The target is a transcription regulator TrmB N-terminal domain-containing protein from the TACK group.

Target sequence: MGDGNIDKFIRVLRELGFTTYESKVLACLSLRREALKVSELSMMTDLPRTKVYSVISSLNEEGFVKVHSGRPLKVSAPSPNEMASLLAERVIENARARLNVISRLYSLNLDEGLWIFERSIIPVRGENVISKMARIIINSAKERINLVISEKNVNLIPKLPNIDIRAVLETPSIQPRLGIPKVNCRVVGKHGIFMISNERACILSDEGLKSGVYASEGPLLSALLNLFRGLYNSGSPVIS

Starting binder sequence: MSELIKKIIKALYDVLIENGDLDISYEEFEKKFEEYKEKNPDAADEFFILIQFLREIARERRRRR

This is the structural model for those sequences.
Amino acid sequence: MGDGNIDKFIRVLRELGFTTYESKVLACLSLRREALKVSELSMMTDLPRTKVYSVISSLNEEGFVKVHSGRPLKVSAPSPNEMASLLAERVIENARARLNVISRLYSLNLDEGLWIFERSIIPVRGENVISKMARIIINSAKERINLVISEKNVNLIPKLPNIDIRAVLETPSIQPRLGIPKVNCRVVGKHGIFMISNERACILSDEGLKSGVYASEGPLLSALLNLFRGLYNSGSPVIS
Amino acid sequence: MSELIKKIIKALYDVLIENGDLDISYEEFEKKFEEYKEKNPDAADEFFILIQFLREIARERRRRR
Repeated sequence: MGDGNIDKFIRVLRELGFTTYESKVLACLSLRREALKVSELSMMTDLPRTKVYSVISSLNEEGFVKVHSGRPLKVSAPSPNEMASLLAERVIENARARLNVISRLYSLNLDEGLWIFERSIIPVRGENVISKMARIIINSAKERINLVISEKNVNLIPKLPNIDIRAVLETPSIQPRLGIPKVNCRVVGKHGIFMISNERACILSDEGLKSGVYASEGPLLSALLNLFRGLYNSGSPVIS
Repeated sequence: MSELIKKIIKALYDVLIENGDLDISYEEFEKKFEEYKEKNPDAADEFFILIQFLREIARERRRRR
């Protein structure tokens, strides 16, 4: 009779990294609860005696079987509690090894001298993320907001607070839609970007909001603020 | 390279020169970025490449100290 319990146990042991032969021997011993001769194991597992001996030797070194000296030699599994502890240790050790690999990869990528990745620069992707971060920058602004806005994305700008706001616009028709004083706006024509900043942070993307960067300190933030200044100073006033 | 990345690269170069963090020409800086892009032809995102490039510049600067 094909025993569904032994087959399930063999499958679980294989998932834990035991070989097929090891899984068969270990499952057989675990379900019997008595010491067995090598000949009995060979018959029950349908493995040659030489394979059973080598599997027992390997499992015994790791503590998954107990070898009882005598004539004939007999083998048993540990108690159910001992077995559960040994299998749990194997699961934990496998998880720890994977976490150590991940931790080393992050350590190499987050070198202490690389200020760019620790606090100041976050790549962002997609309209939902970029527009949400833009709203956060606007809503957290206390002293000023800088905007670089195209026709494509003017509808993404929430109600602006009553603070110092400057805007670089693709066209003059955007100005009344934002409600910013004409003196604070400059028109540069098609610029292809979307940029929102306050004094502490900046988000910059393509005008389609496919991908961009968030910067909150360091040379990139300074560079993005200088980029805004250059665009603003090169622009034309909105003519009344 | 997209026009957006070109603007960012130029602006970053200007800040790094102003701060004394670089001592190479803009042509050499831009060439280094283009060479870095060629080593990563399967990169999905221009901003990912830019961030990795900035990491390399920071490593190079630390070695000089």

All structures and outcomes here are computed by a structural model, so they are plausible predictions that no measurement has verified.

## Design 1: F47N

Would swapping the starting binder for the F47N variant improve our hit against the target? No, it is a predicted setback. Phe47, on the binder's third helix, lies against the target's Ser211, Gly212 and Val213. With asparagine there, the model cannot place the binder reliably. A small polar amide is probably a poor substitute for a broad ring covering this strand. The starting binder remains the parent, the best design so far and the base for the next edits.

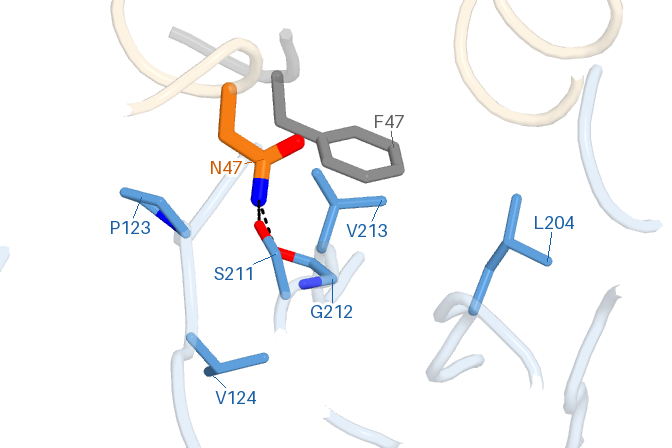
F47N near the target's Ser211, Gly212 and Val213, with the old side chain gray, the new one orange and target residues blue. Each close-up shows one of several predicted models, with close polar atoms joined by dashes; the discussion ignores those that don't recur across predictions.

## Design 2: A11F+D45N+F47M

Tighter or looser binding after A11F+D45N+F47M? Looser, the model predicts. In the parent, Ala11 on the first helix meets the target's Ala223, while Asp45 in a loop forms a salt bridge with Arg125 and a hydrogen bond to Ser211. The edits add bulk at 11, remove the charge at 45 and trade the ring at 47 for a flexible chain. No dependable pose emerges, and any of them could be responsible. All are dropped.

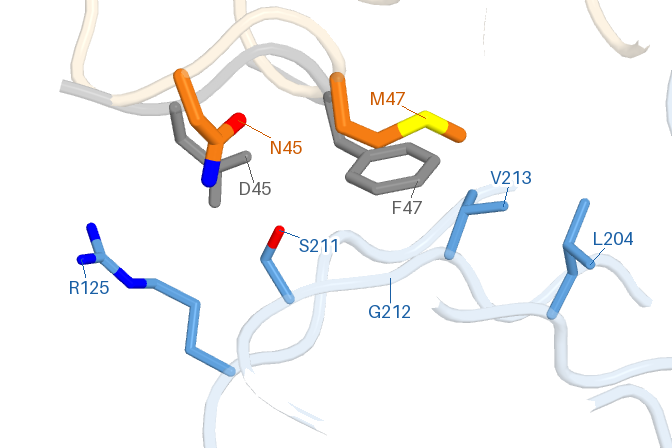
F47M and D45N laid onto the parent's pose, near the target's Arg125, Ser211 and Val213.

## Design 3: A11G+I51L+R62K

True or false: the A11G+I51L+R62K variant binds less tightly than the parent. False; predicted binding is roughly equal. Ala11 loses the methyl group that meets the target's Ala223. On the third helix, Ile51, which rests on Ile121 and Pro123, changes shape but not size, and Arg62, beside Asp111, gives way to another positive residue. These are modest changes, but the variant's pose is uncertain, so contacts cannot explain the tie. The parent stays.

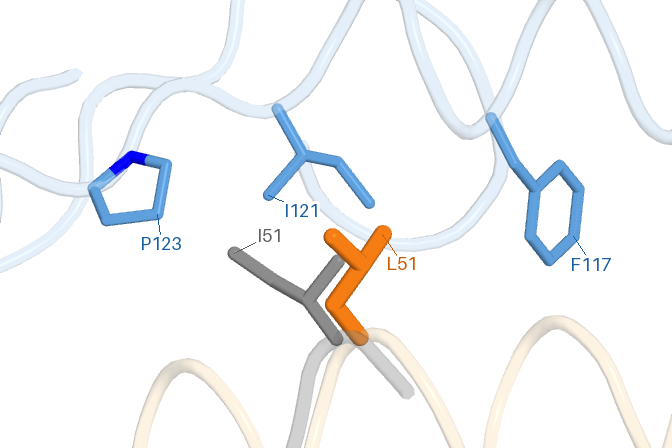
I51L beside the target's Phe117, Ile121 and Pro123.

## Design 4: L4R

What verdict would you give L4R for binding the target? Unfavourable; predicted binding goes down. Leu4, early in the first helix, nestles against the target's Ile193, Leu204 and Ser205. Arginine brings a charge to this largely nonpolar patch, which may be why the model finds no convincing placement. Leucine stays.

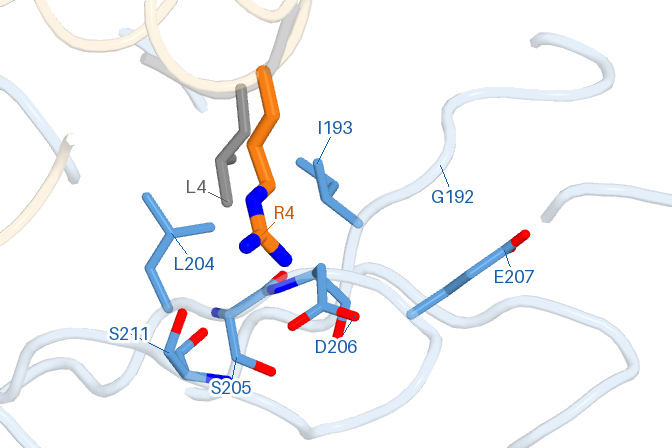
L4R laid onto the parent's pose, near the target's Ile193, Leu204 and Ser205.

## Design 5: L4K+I8F+A58I

Suppose L4K+I8F+A58I were present. Would this become a poorer binder? Yes, a poorer one in the model. Lysine puts a charge at position 4, and larger side chains replace Ile8, which touches the target's Leu204, and Ala58, which touches Leu114. The pose is unresolved. The charge is a plausible culprit given L4R, but the edits cannot be separated, and none is kept.

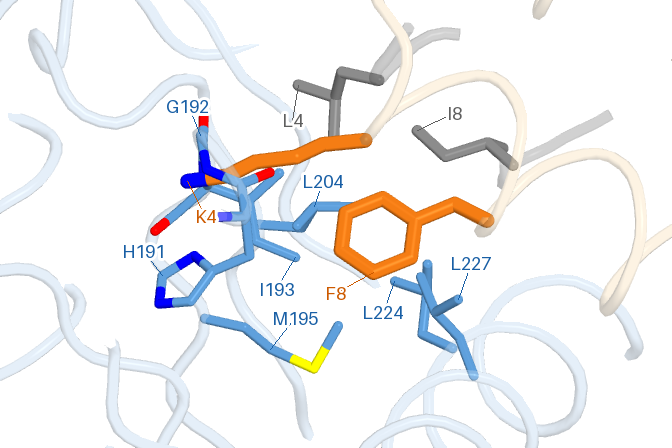
L4K and I8F laid onto the parent's pose, near the target's Ile193, Leu204 and Leu224.

## Design 6: I51V

Would replacing the parent with the I51V variant improve our hit? Yes, the predicted improvement is large. Valine is one carbon smaller than isoleucine and still rests on the target's Ile121 and Pro123. The binder shifts, however, so that its Ile8 also reaches Leu224 and its Phe47 also reaches Leu204. The shorter side chain appears to let the helices settle into a better fit. This design becomes the parent.

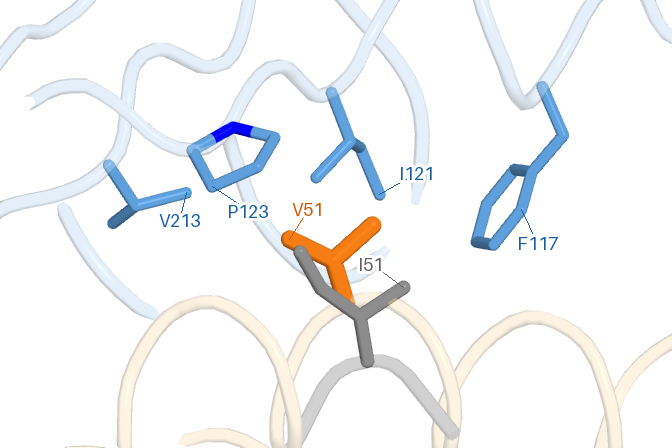
I51V beside the target's Ile121, Pro123 and Val213.

## Design 7: A58M

Does A58M make binding tighter or looser? Tighter, according to the model. In the parent's shifted pose, Ala58 on the third helix has no consistent partner. Methionine is long and flexible enough to graze the target's Pro219. The added nonpolar contact may help, though it is too light to be a firm explanation. A58M is carried forward.

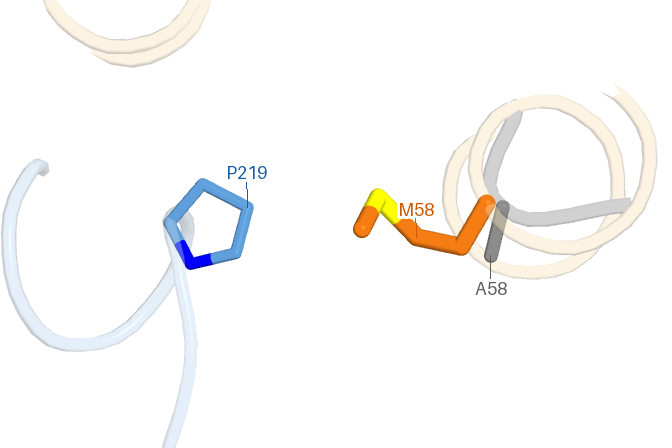
A58M near the target's Pro219, with the old binder laid onto the new pose.

## Design 8: D42Y

True or false: the D42Y variant holds the target less tightly than the parent does. False; the two are predicted to bind about equally. Position 42 lies in a binder loop, where neither aspartate nor tyrosine makes lasting contact with the target. The ring seems to have nothing to lean on, and the edit is left behind.

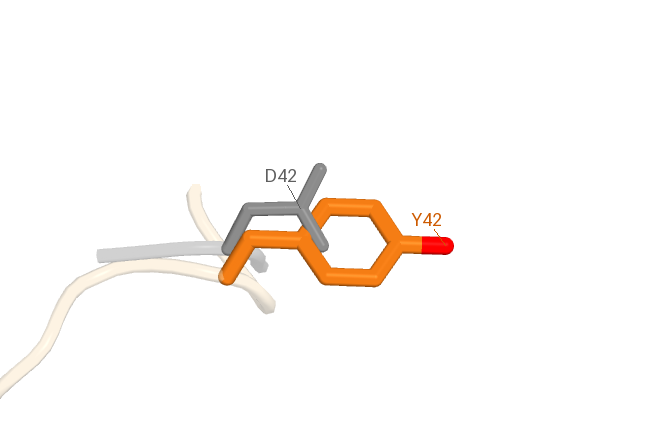
D42Y, with no target residue close enough to be drawn.

## Design 9: A44G+F47L+V51L

What is the verdict on A44G+F47L+V51L? Strongly unfavourable; predicted binding falls a long way. In the parent, the loop residue Ala44 brushes the target's Arg125, Phe47 spans Leu204 and Ser211 through Val213, and Val51 sits on Ile121 and Pro123. The variant has no trustworthy pose. Losing the ring at 47 and enlarging 51 are both suspects, and glycine may loosen the loop, but blame cannot be assigned. The parent stands.

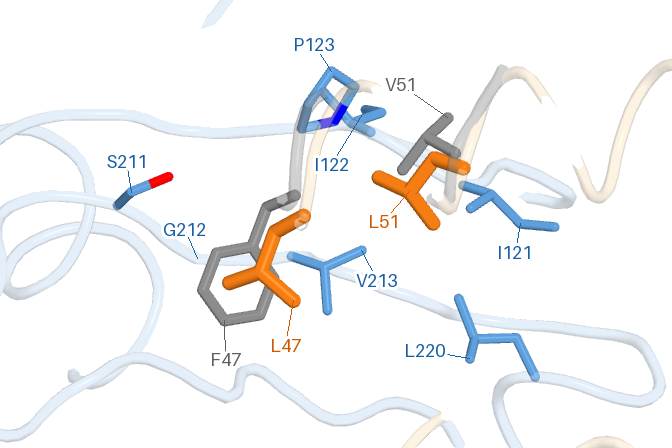
F47L and V51L laid onto the parent's pose, near the target's Ile121, Pro123 and Val213.

## Design 10: V51F

Suppose V51F were present. Would binding suffer? Yes, severely, the model predicts. Phenylalanine keeps valine's contact with the target's Ile121 but loses Pro123, and the binder's Arg55 no longer hydrogen-bonds to the Ile121 backbone. Together with I51V, this suggests a site with little room, where a bulky side chain holds the third helix away from the strand. Valine stays.

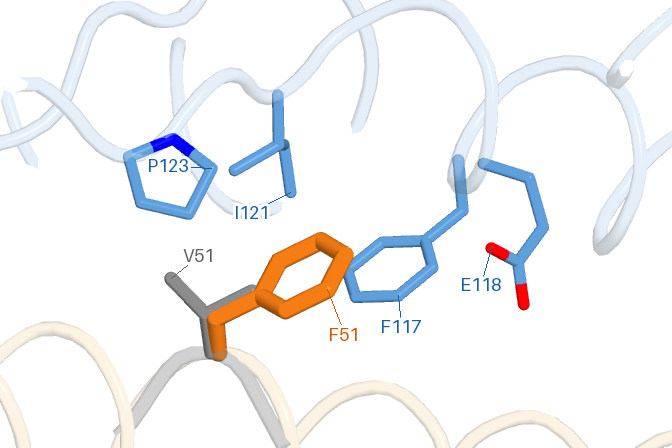
V51F near the target's Ile121 and Pro123, with the old binder laid onto the new pose.

## Design 11: L4R+I8F+L16M

Would the L4R+I8F+L16M variant be a better hit than the parent? No, it is a large predicted setback. All the edits fall on the first helix, where Leu4 meets the target's Ile193 and Leu204, Ile8 meets Leu204 and Leu224, and Leu16 meets Pro219. The model cannot settle on a pose. L4R was unfavourable alone in an earlier parent and probably contributes, while the parts played by the others are unknown. None is retained.

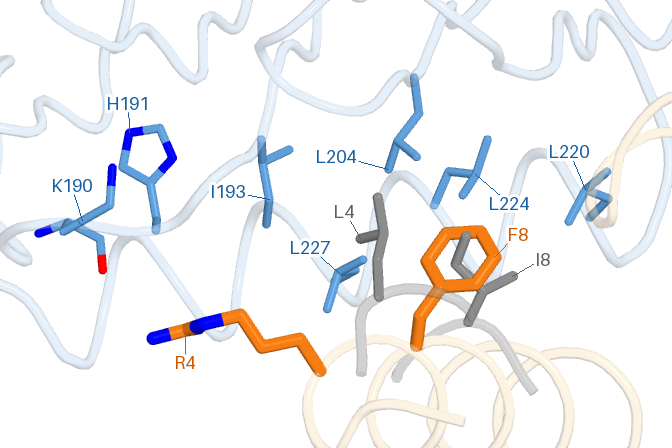
L4R and I8F laid onto the parent's pose, near the target's Ile193, Leu204 and Leu224.

## Design 12: I8V+F48E+L54Y

Tighter or looser after I8V+F48E+L54Y? Tighter, by the prediction. On the third helix, Tyr54 keeps leucine's contacts with the target's Ile121 and Leu220, adds Pro219 and hydrogen-bonds to the Leu220 backbone. Val8 keeps Leu224 but gives up Leu204, and Glu48 only skims Pro123, where phenylalanine made fuller contact. As the pose shifts, the binder's Lys7 gains Leu227, Leu12 leaves Ala223, and Asp45 loses its hydrogen bond to Ser211.

Tyrosine's pairing of a nonpolar ring with a hydroxyl is an appealing explanation, but no variant tests it alone. All three edits enter the new parent.

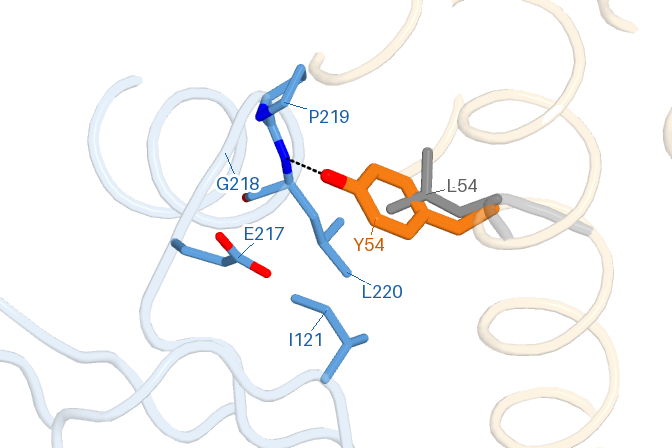
L54Y near the target's Ile121, Pro219 and Leu220, with the old binder laid onto the new pose.

## Design 13: R59Y

True or false: R59Y weakens binding relative to the parent. False; modelled binding is about level. Arg59, on the third helix, has no regular contact with the target. Tyrosine just reaches the target's Leu86 and Glu89, apparently too lightly to matter. Arginine stays.

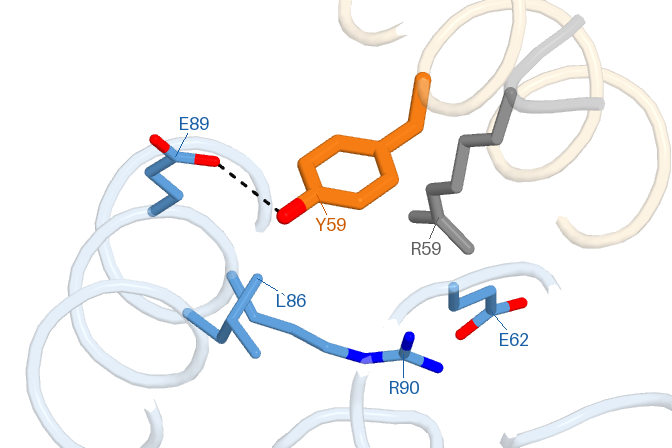
R59Y near the target's Leu86 and Glu89.

## Design 14: V8N

How would you judge V8N for binding the target? Very unfavourable; predicted binding drops sharply. Val8 presses against the target's Leu224, and with asparagine the binder has no reliable placement. The two side chains are similar in size, so polarity is the likelier problem, since a leucine side chain offers an amide no hydrogen-bond partner. Valine is kept.

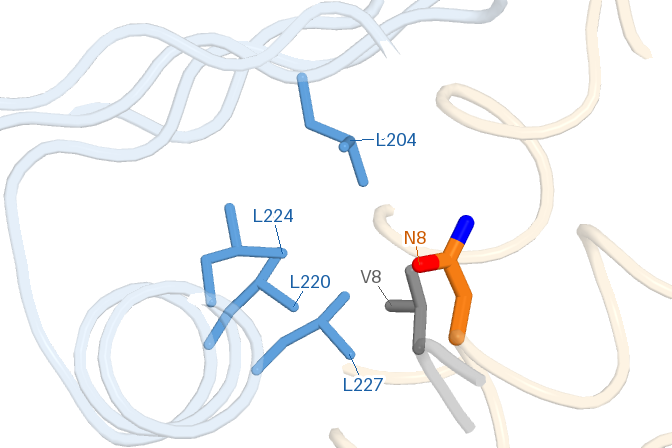
V8N laid onto the parent's pose, near the target's Leu204, Leu220 and Leu224.

## Design 15: K39Y

Suppose the binder carried K39Y. Would it bind more poorly? No, it is expected to be about as good as before. Position 39 lies on the second helix, and neither lysine nor tyrosine engages the target consistently. The pose shifts without a clear gain, so the parent is unchanged.

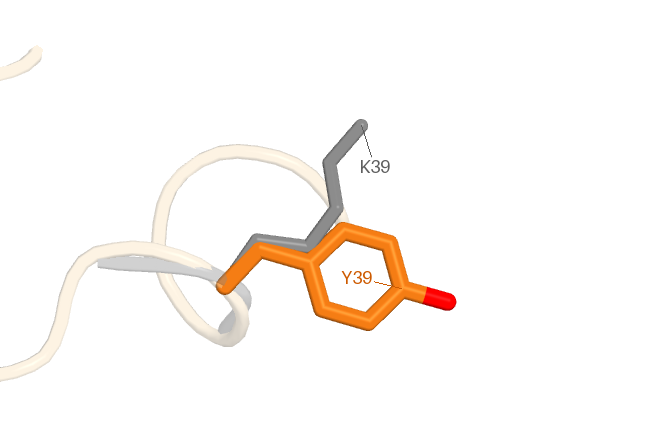
K39Y with the old binder laid onto the new pose, and no target residue close enough to be drawn.

## What does this target want from a binder?

The best overall is design 12, which carries I8V+F48E+I51V+L54Y+A58M. It is predicted to bind far better than the starting binder, and its interface is modelled with confidence.

Final binder sequence: MSELIKKVIKALYDVLIENGDLDISYEEFEKKFEEYKEKNPDAADEFEILVQFYREIMRERRRRR

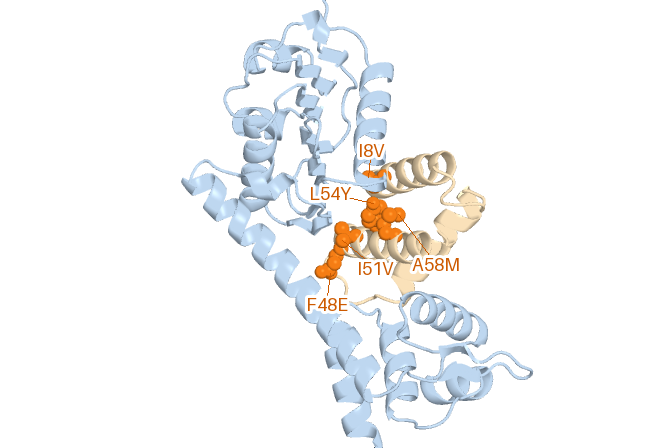
The whole final complex, with the target pale blue, the binder pale orange and the side chains that differ from the start as orange spheres.

The predictions favor a mostly nonpolar face built from the binder's first and third helices. On the first, they favor leucine at 4 against the target's Ile193 and Leu204, and a branched nonpolar residue at 8 against Leu224. Ala11, Leu12, Val15 and Leu16 continue this face along the target's Pro219 to Ala223, though none was tested alone.

On the third helix, they favor phenylalanine at 47 over the target's Leu204 and Ser211 through Val213, a compact valine at 51 against Ile121 and Pro123, and methionine at 58 reaching Pro219. Tyrosine at 54 fits the Pro219 and Leu220 region, although its own contribution is unproven. Polar links accompany this packing, from the binder's Asp45 to Arg125, Tyr54 to the Leu220 backbone and Arg55 to the Ile121 backbone.

The predictions argue against a positive charge at 4, a polar amide at 8 or 47, and a bulky ring at 51. Tyrosine at 39, 42 or 59, where it meets little or none of the target, brings no predicted gain.